# Minibinder interface with DksA

The target was the RNA polymerase-binding transcription factor DksA from a Gammaproteobacteria bacterium.

Target sequence: MNVKQKQHFQDILESWRYQLQIEQDRTADKIQKNVSHFPDESDRATHEEEFTLELRTRERERKLLSKIKESVEDLKADDYGYCASCGIEIGIRRLEARPTATRCIDCKTIEEIHERQQYG

Starting binder sequence: HHPSEADLRFIRLSRNLAVSPLRHIYSYYLGDEEGAKEKEQAAIEQFAKAFEEATKNIVDPTEDQLLDIIEKIILEILAQ

Backbone model:
Amino acid sequence: MNVKQKQHFQDILESWRYQLQIEQDRTADKIQKNVSHFPDESDRATHEEEFTLELRTRERERKLLSKIKESVEDLKADDYGYCASCGIEIGIRRLEARPTATRCIDCKTIEEIHERQQYG
Amino acid sequence: HHPSEADLRFIRLSRNLAVSPLRHIYSYYLGDEEGAKEKEQAAIEQFAKAFEEATKNIVDPTEDQLLDIIEKIILEILAQ
């Protein structure tokens, strides 16, 4: 991956990071407001449901941000774009469609099959 | 069972995340070519329509499910 390609993916990943940071700040503000004391029991129950929904949102956002940070570190270490399981190149086209990809299509498919079998 | 407000907001976030790479991809390959901005905008509109259709009945989505949907749609767009 040359310098121009590295910059291309750095820009993609930083744009994702920026958008996620804005959304995480919005979620944190809602969580802070939701822990305020409310005098009405009906209002409190409603806000506790909203609080649970906001925490779920924060968890999914955190998982995305973690993937982005991992990809940025891989890019810095010249490890970006290689399958973590088998070591083959993932490919520029797929990385453009999924910038946080760490596994090739085949290894990702195998992992998903194993996860489903763990419930059976 | 229908999606919660948190689900809908996460779906919208995921859509918005994909738009920025699409703009960057088209700018990277097409630059200042005549019609580049129109092609970029058309790709974004195509993505938004396909993404809405793919997610209209989704409930309790994971980040990987939405990333899988985004990947498939963008690959189709870029194959054109």

All structures and binding effects here are computed estimates, and only experiments could confirm them.

## The faces of binder helices 1 and 3

The first variant combined Leu13→Glu and Leu67→Val. Binder Leu13 had packed against target Leu20, Glu23 and Glu61, and Leu67 against target Trp16, Leu64 and Arg98. Relative to the starting design, the initial reference, the edits were predicted to weaken the association. Glu13 formed a salt bridge with target Arg58 but sat near the acidic Glu23 and Glu61, while Val67 reached only Arg98. Repulsion and lost packing may both have contributed.

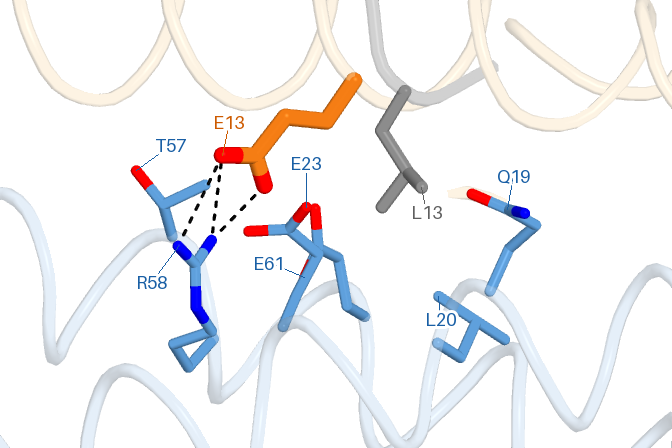
Leu13→Glu near target Leu20, Glu23, Arg58 and Glu61, with the old side chain gray, the new one orange and target residues blue. Here and below, any dashes link polar atoms that lie close in one sampled model; the discussion ignores those that don't recur across predictions.

The binder was next altered by Tyr28→Thr and Glu63→Arg. Tyr28 had rested on target Lys4 and His8, and Glu63 on target Lys63, Leu64 and Lys67. The predicted grip loosened greatly, and the variant could not be placed reliably on the target. Arginine beside lysines is a plausible cause, but no dependable contacts were available to support it.

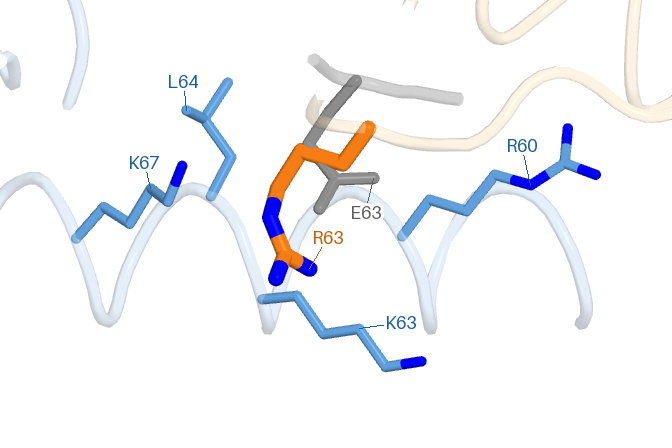
Glu63→Arg with target Arg60, Lys63, Leu64 and Lys67.

Ser20→Tyr replaced a hydrogen-bond partner of target Ser15. It rendered the binder neither more nor less potent in the prediction. Tyrosine lay against target Ser15 and Gln19 and hydrogen-bonded to the latter, apparently an even trade.

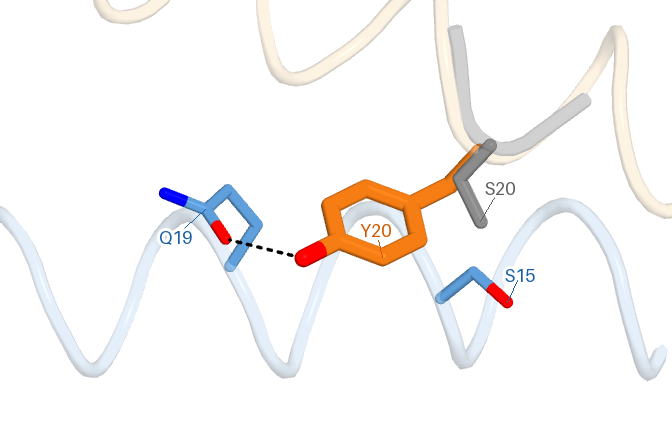
Ser20→Tyr beside target Ser15 and Gln19.

Ser20→Thr changed the same partner of target Ser15. This variant looked like a better binder in the model and became the reference. Threonine hydrogen-bonded to target Gln19 and touched Trp16. Since tyrosine had also bonded to Gln19, that bond alone did not explain the gain; threonine's compact methyl group may have improved the fit.

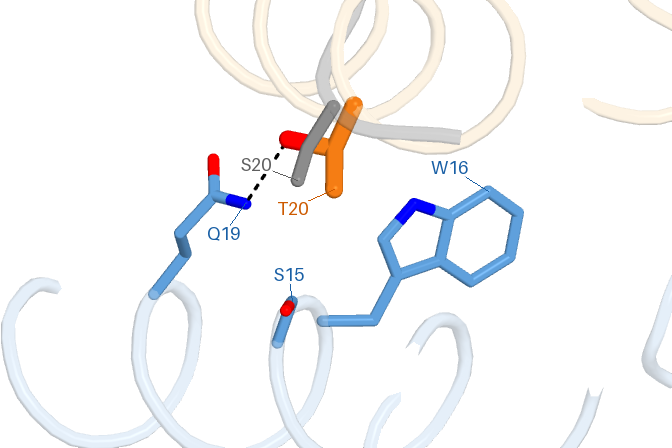
Ser20→Thr beside target Ser15, Trp16 and Gln19.

Leu13→Phe came with Asp60→Asn. In the reference, Leu13 touched target Glu23, and the loop residue Asp60 formed a salt bridge with target Arg56. The variant's predicted grip tightened, and both edits were carried forward. Phe13 spread across target Gln19, Leu20, Glu23 and Leu64, while Asn60 held Arg56 by a hydrogen bond. The ring probably covered more nonpolar surface, though neither edit was tested alone.

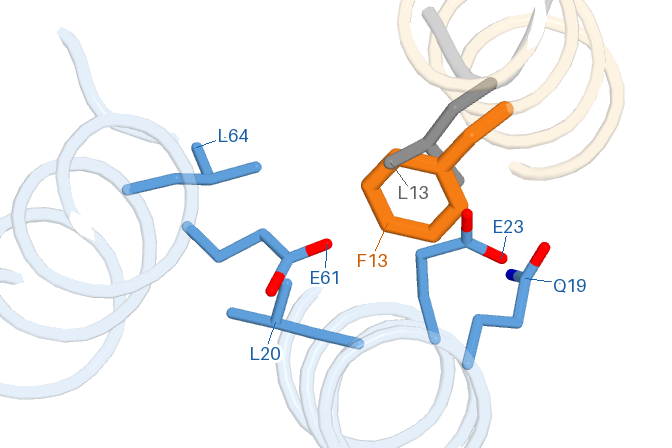
Leu13→Phe among target Gln19, Leu20, Glu23, Glu61 and Leu64.

## The charged contacts and their nonpolar neighbors

Asp68→Tyr, in helix 3, replaced a residue paired with target Arg98 and Lys108 but close to the acidic Glu112. Relative to the reference, it did not alter the computed association. Tyrosine only grazed Arg98. Relief from repulsion may have offset the lost salt bridges.

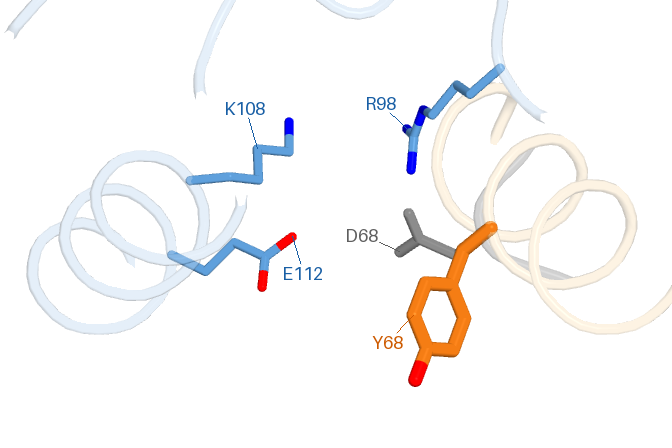
Asp68→Tyr near target Arg98, Lys108 and Glu112.

Helix 1 was altered by Ala6→Gly and Leu17→Phe. Ala6 had touched target Leu53, and Leu17 had packed on target Trp16 and Gln19, with a backbone hydrogen bond to Trp16. The modelled grip loosened. Phe17 kept those contacts and reached target Leu64, but binder Leu67 lost Trp16, and Gly6 lost Leu53. Crowding by the ring or glycine's poor helix propensity could have been responsible.

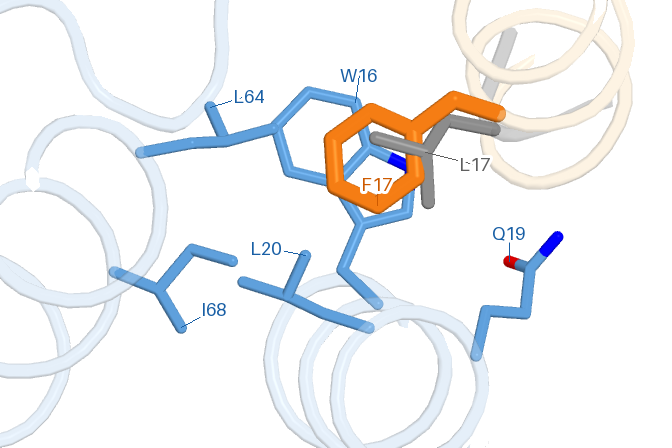
Leu17→Phe among target Trp16, Gln19, Leu20, Leu64 and Ile68.

Glu63→Phe and Asp64→Arg changed neighbors in helix 3. Both had formed salt bridges with target Lys67, and Asp64 also with Arg98. The edits rendered the binder far less potent in the prediction. Phe63 settled on target Arg60 and Leu64, while Arg64 paired with target Glu115 but lay close to Lys67. Removing acids from this basic patch was the likely cost.

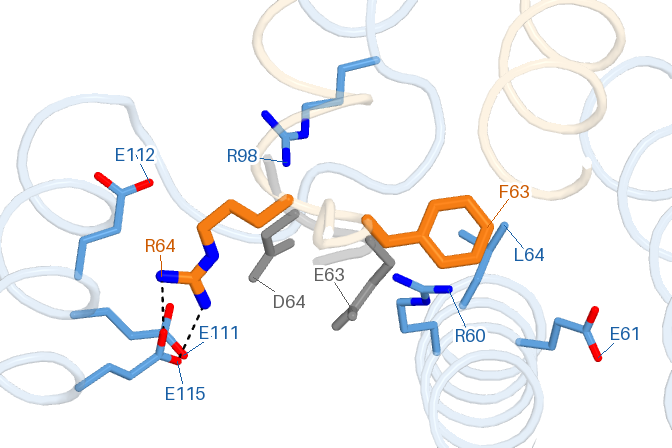
Glu63→Phe and Asp64→Arg near target Arg60, Leu64, Arg98, Glu112 and Glu115.

Ile25→Thr shrank a helix 1 residue resting on target Glu96. The modelled variant looked like neither a better nor a worse binder. Threonine kept the contact, suggesting that isoleucine's extra bulk added little.

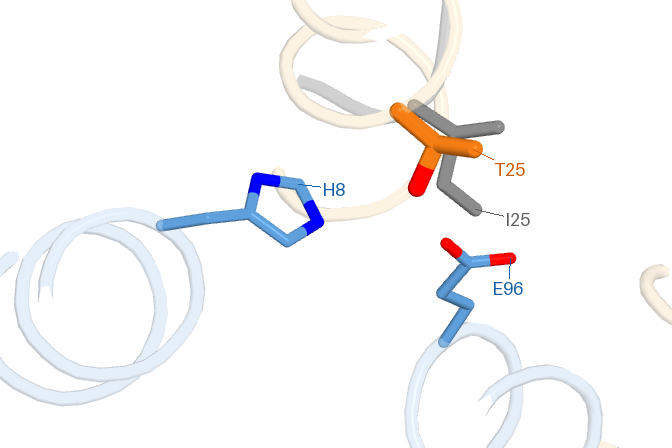
Ile25→Thr near target His8 and Glu96.

Asp7→Ile was paired with Asp68→Asn. Asp7 had formed salt bridges with target Arg56 and Arg60, and Asp68 with target Arg98 and Lys108. The predicted grip loosened. Ile7 merely brushed target Leu53, whereas Asn68 hydrogen-bonded to target Arg98 and Glu112. Because tyrosine had been tolerated at 68, losing Asp7 was the likelier cause.

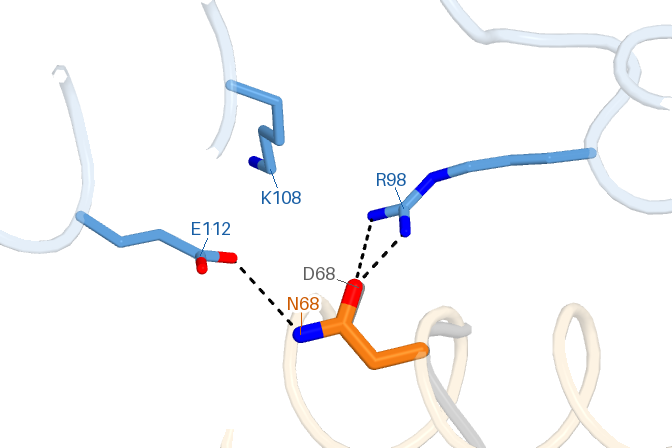
Asp68→Asn near target Arg98, Lys108 and Glu112.

Ala6→Asn and Arg9→Ser followed. Ala6 had touched target Leu53, while Arg9 had formed salt bridges with target Glu23 and Glu54 and a hydrogen bond with Thr27. Relative to the reference, the edits weakened the computed association. Asn6 kept Leu53 and bonded to Glu54, but Ser9 made only glancing contacts. Serine, short and uncharged, probably could not replace arginine between the glutamates.

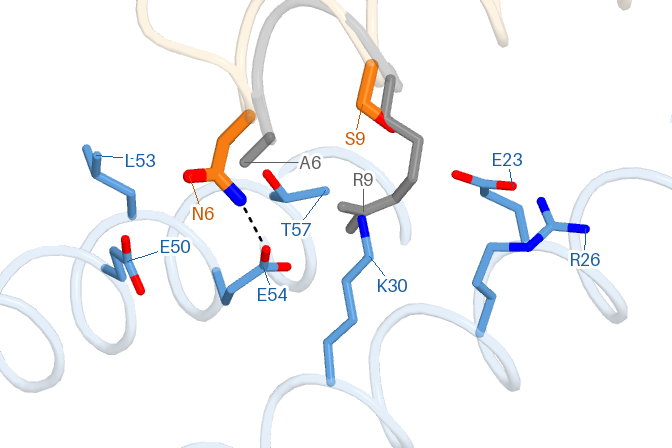
Arg9→Ser and Ala6→Asn near target Glu23, Lys30, Leu53 and Glu54.

## Along helix 1 and the adjoining helix 3 surface

The binder was altered by His1→Gln, Pro21→Leu, Tyr28→Phe and Ile74→Val. His1 had no stable contact. Pro21 had touched target Ile12 and Trp16, Tyr28 target Lys4 and His8, and Ile74 target Ala97. The predicted grip tightened, and this variant became the reference.

Leu21 kept proline's partners and added target Glu96, Ala97 and Pro99. Phe28 added target Gln5, Val74 stayed on Ala97, and Gln1 remained free. Leucine may have filled a largely nonpolar pocket while regularizing helix 1, but its contribution was not isolated.

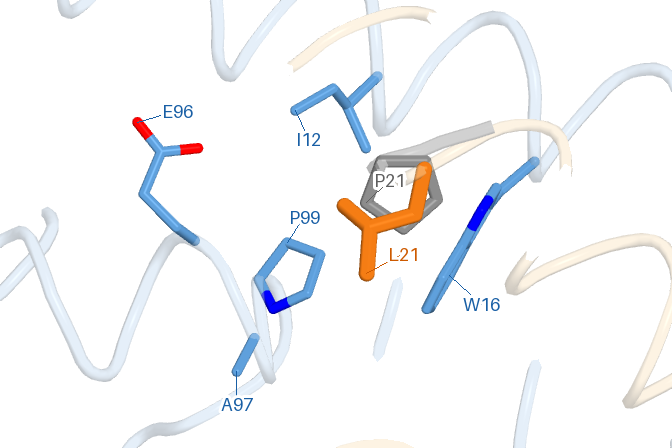
Pro21→Leu among target Ile12, Trp16, Glu96, Ala97 and Pro99.

Arg12→Asn changed a helix 1 residue with no persistent target contact. It left the binder neither more nor less potent in the model. Asparagine found no partner either, consistent with a position outside the interface.

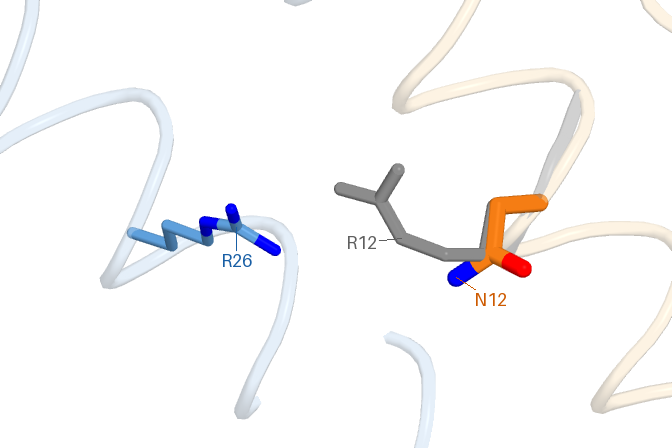
Arg12→Asn with target Arg26.

Leu17→Arg replaced the leucine lying on target Trp16 and Gln19. The variant looked like neither a better nor a worse binder in the prediction. Arginine kept those contacts, reached target Leu64 and paired with target Glu23, which binder Arg9 gave up. The salt bridge seemed simply to have changed hands.

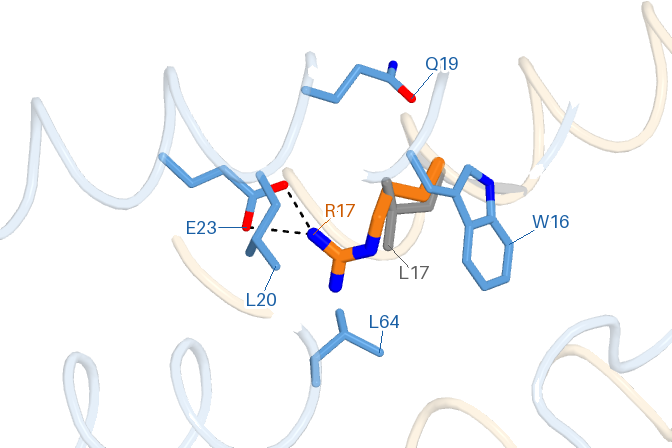
Leu17→Arg among target Trp16, Gln19, Leu20, Glu23 and Leu64.

Ser4→Tyr came with Thr20→Met. Ser4, in the opening loop, had touched target Leu53, and Thr20 had hydrogen-bonded to target Gln19. The computed grip neither tightened nor loosened. Tyr4 stayed on Leu53, and Met20 lay against target Ser15 and Gln19 without the bond, so packing may have substituted for it.

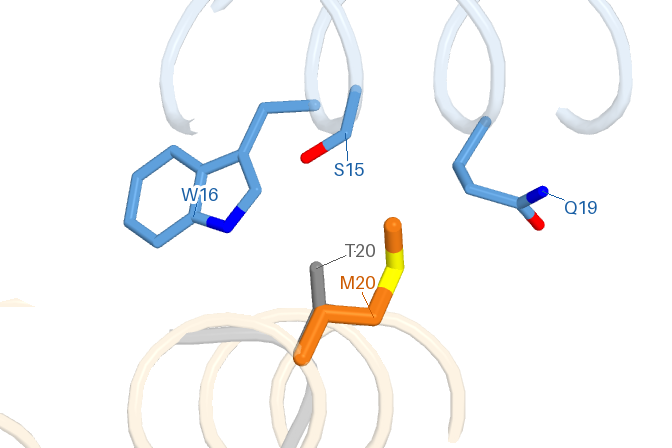
Thr20→Met beside target Ser15, Trp16 and Gln19.

Phe28→Lys was combined with Glu71→Ser. Phe28 had covered target Lys4, Gln5 and His8, while Glu71 had formed salt bridges with target Arg94 and Arg98 and touched Ala97. Relative to the reference, the edits did not alter the predicted association. Lys28 retained only His8, and Ser71 only Ala97. The contacts did not explain why these losses were tolerated.

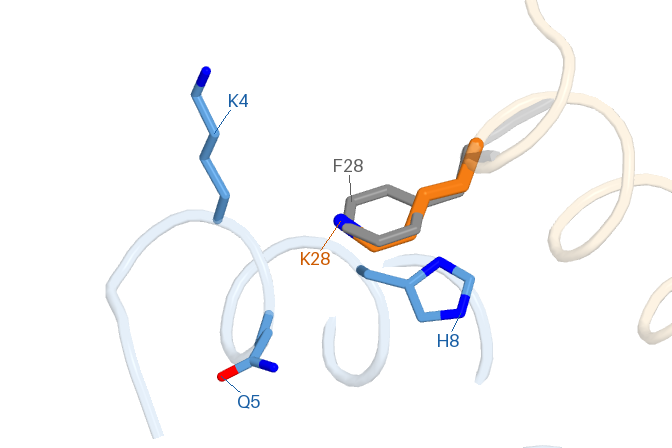
Phe28→Lys near target Lys4, Gln5 and His8.

The binder was altered by Ala6→Glu, Arg12→Lys, Glu63→Asp and Leu75→Ala. Ala6 had touched target Leu53, Arg12 had no steady partner, Glu63 had paired with target Lys67, and Leu75 had rested on target Arg93 and Ala97. The modelled grip stayed as it was. Glu6 paired with target Lys30 but approached Glu54, which binder Arg9 released. Lys12 remained free, Asp63 kept its salt bridge, and Ala75 scarcely reached Ala97. Gains and losses may have cancelled.

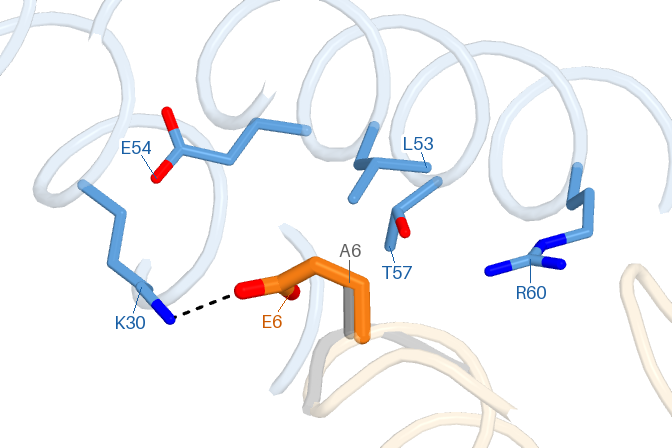
Ala6→Glu near target Lys30, Leu53, Glu54 and Arg60.

Another variant carried Phe28→Tyr, Tyr29→Asn, Glu63→Arg and Glu71→Asp. Phe28 had covered target Lys4, Gln5 and His8, and Tyr29 had packed against and hydrogen-bonded to target Glu96. Glu63 had paired with target Lys67, and Glu71 with target Arg94 and Arg98. The edits rendered the binder less potent in the prediction. Tyr28 lost Gln5, Asn29 kept only the hydrogen bond, Arg63 touched only target Leu64, and Asp71 lost Arg94. Arg63 was a likely contributor, since every variant without an acid there fared worse, though always alongside other edits.

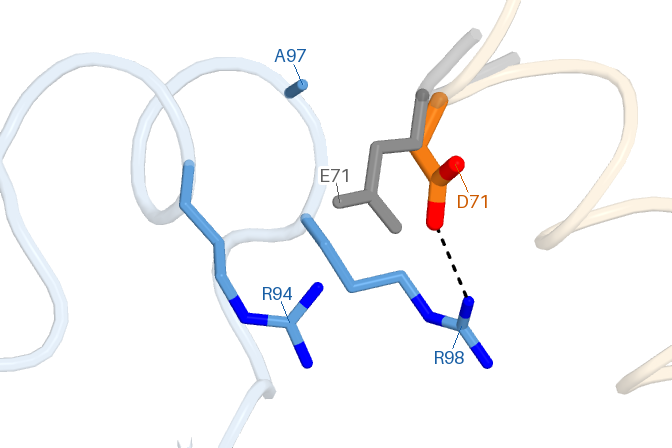
Glu71→Asp near target Arg94, Ala97 and Arg98.

## The whole interface

The best design carried His1→Gln, Leu13→Phe, Ser20→Thr, Pro21→Leu, Tyr28→Phe, Asp60→Asn and Ile74→Val. It was predicted to bind far better than the starting design, with a confidently modelled interface.

Final binder sequence: QHPSEADLRFIRFSRNLAVTLLRHIYSFYLGDEEGAKEKEQAAIEQFAKAFEEATKNIVNPTEDQLLDIIEKIVLEILAQ

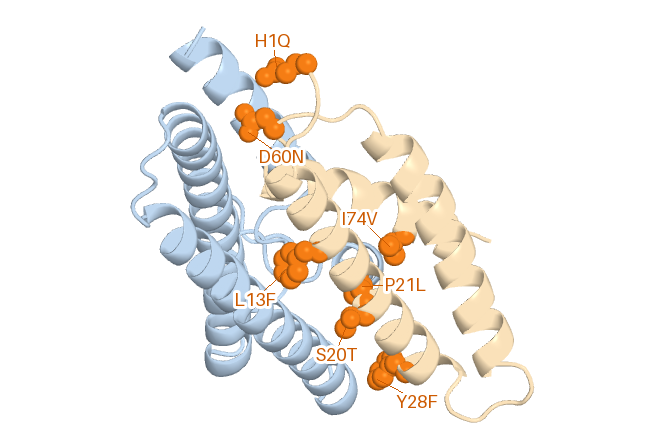
The final complex, with the target pale blue, the binder pale orange and side chains that differ from the start as orange spheres.

The predictions favored a nonpolar center on the binder: Phe13 against target Leu20 and Leu64, Leu21 between target Ile12, Trp16 and Pro99, and leucines at 17 and 67 on Trp16. Threonine at 20, beside target Gln19, was the only improvement isolated by a single edit, although methionine appeared tolerable in a paired edit.

Around that center, the predictions favored complementary charges: binder Asp7 facing target Arg60, Arg9 between target Glu23 and Glu54, and acids at 63 and 64 facing target Lys67 and Arg98. Binder positions 12, 25, 68 and 71 appeared more forgiving.

On the evidence of combined edits, the changes to avoid were an acid at 13, a shorter side chain at 67, glycine at 6 together with phenylalanine at 17, and loss of the charges at 7, 9, 63 or 64, especially by placing arginine against the target's basic patch.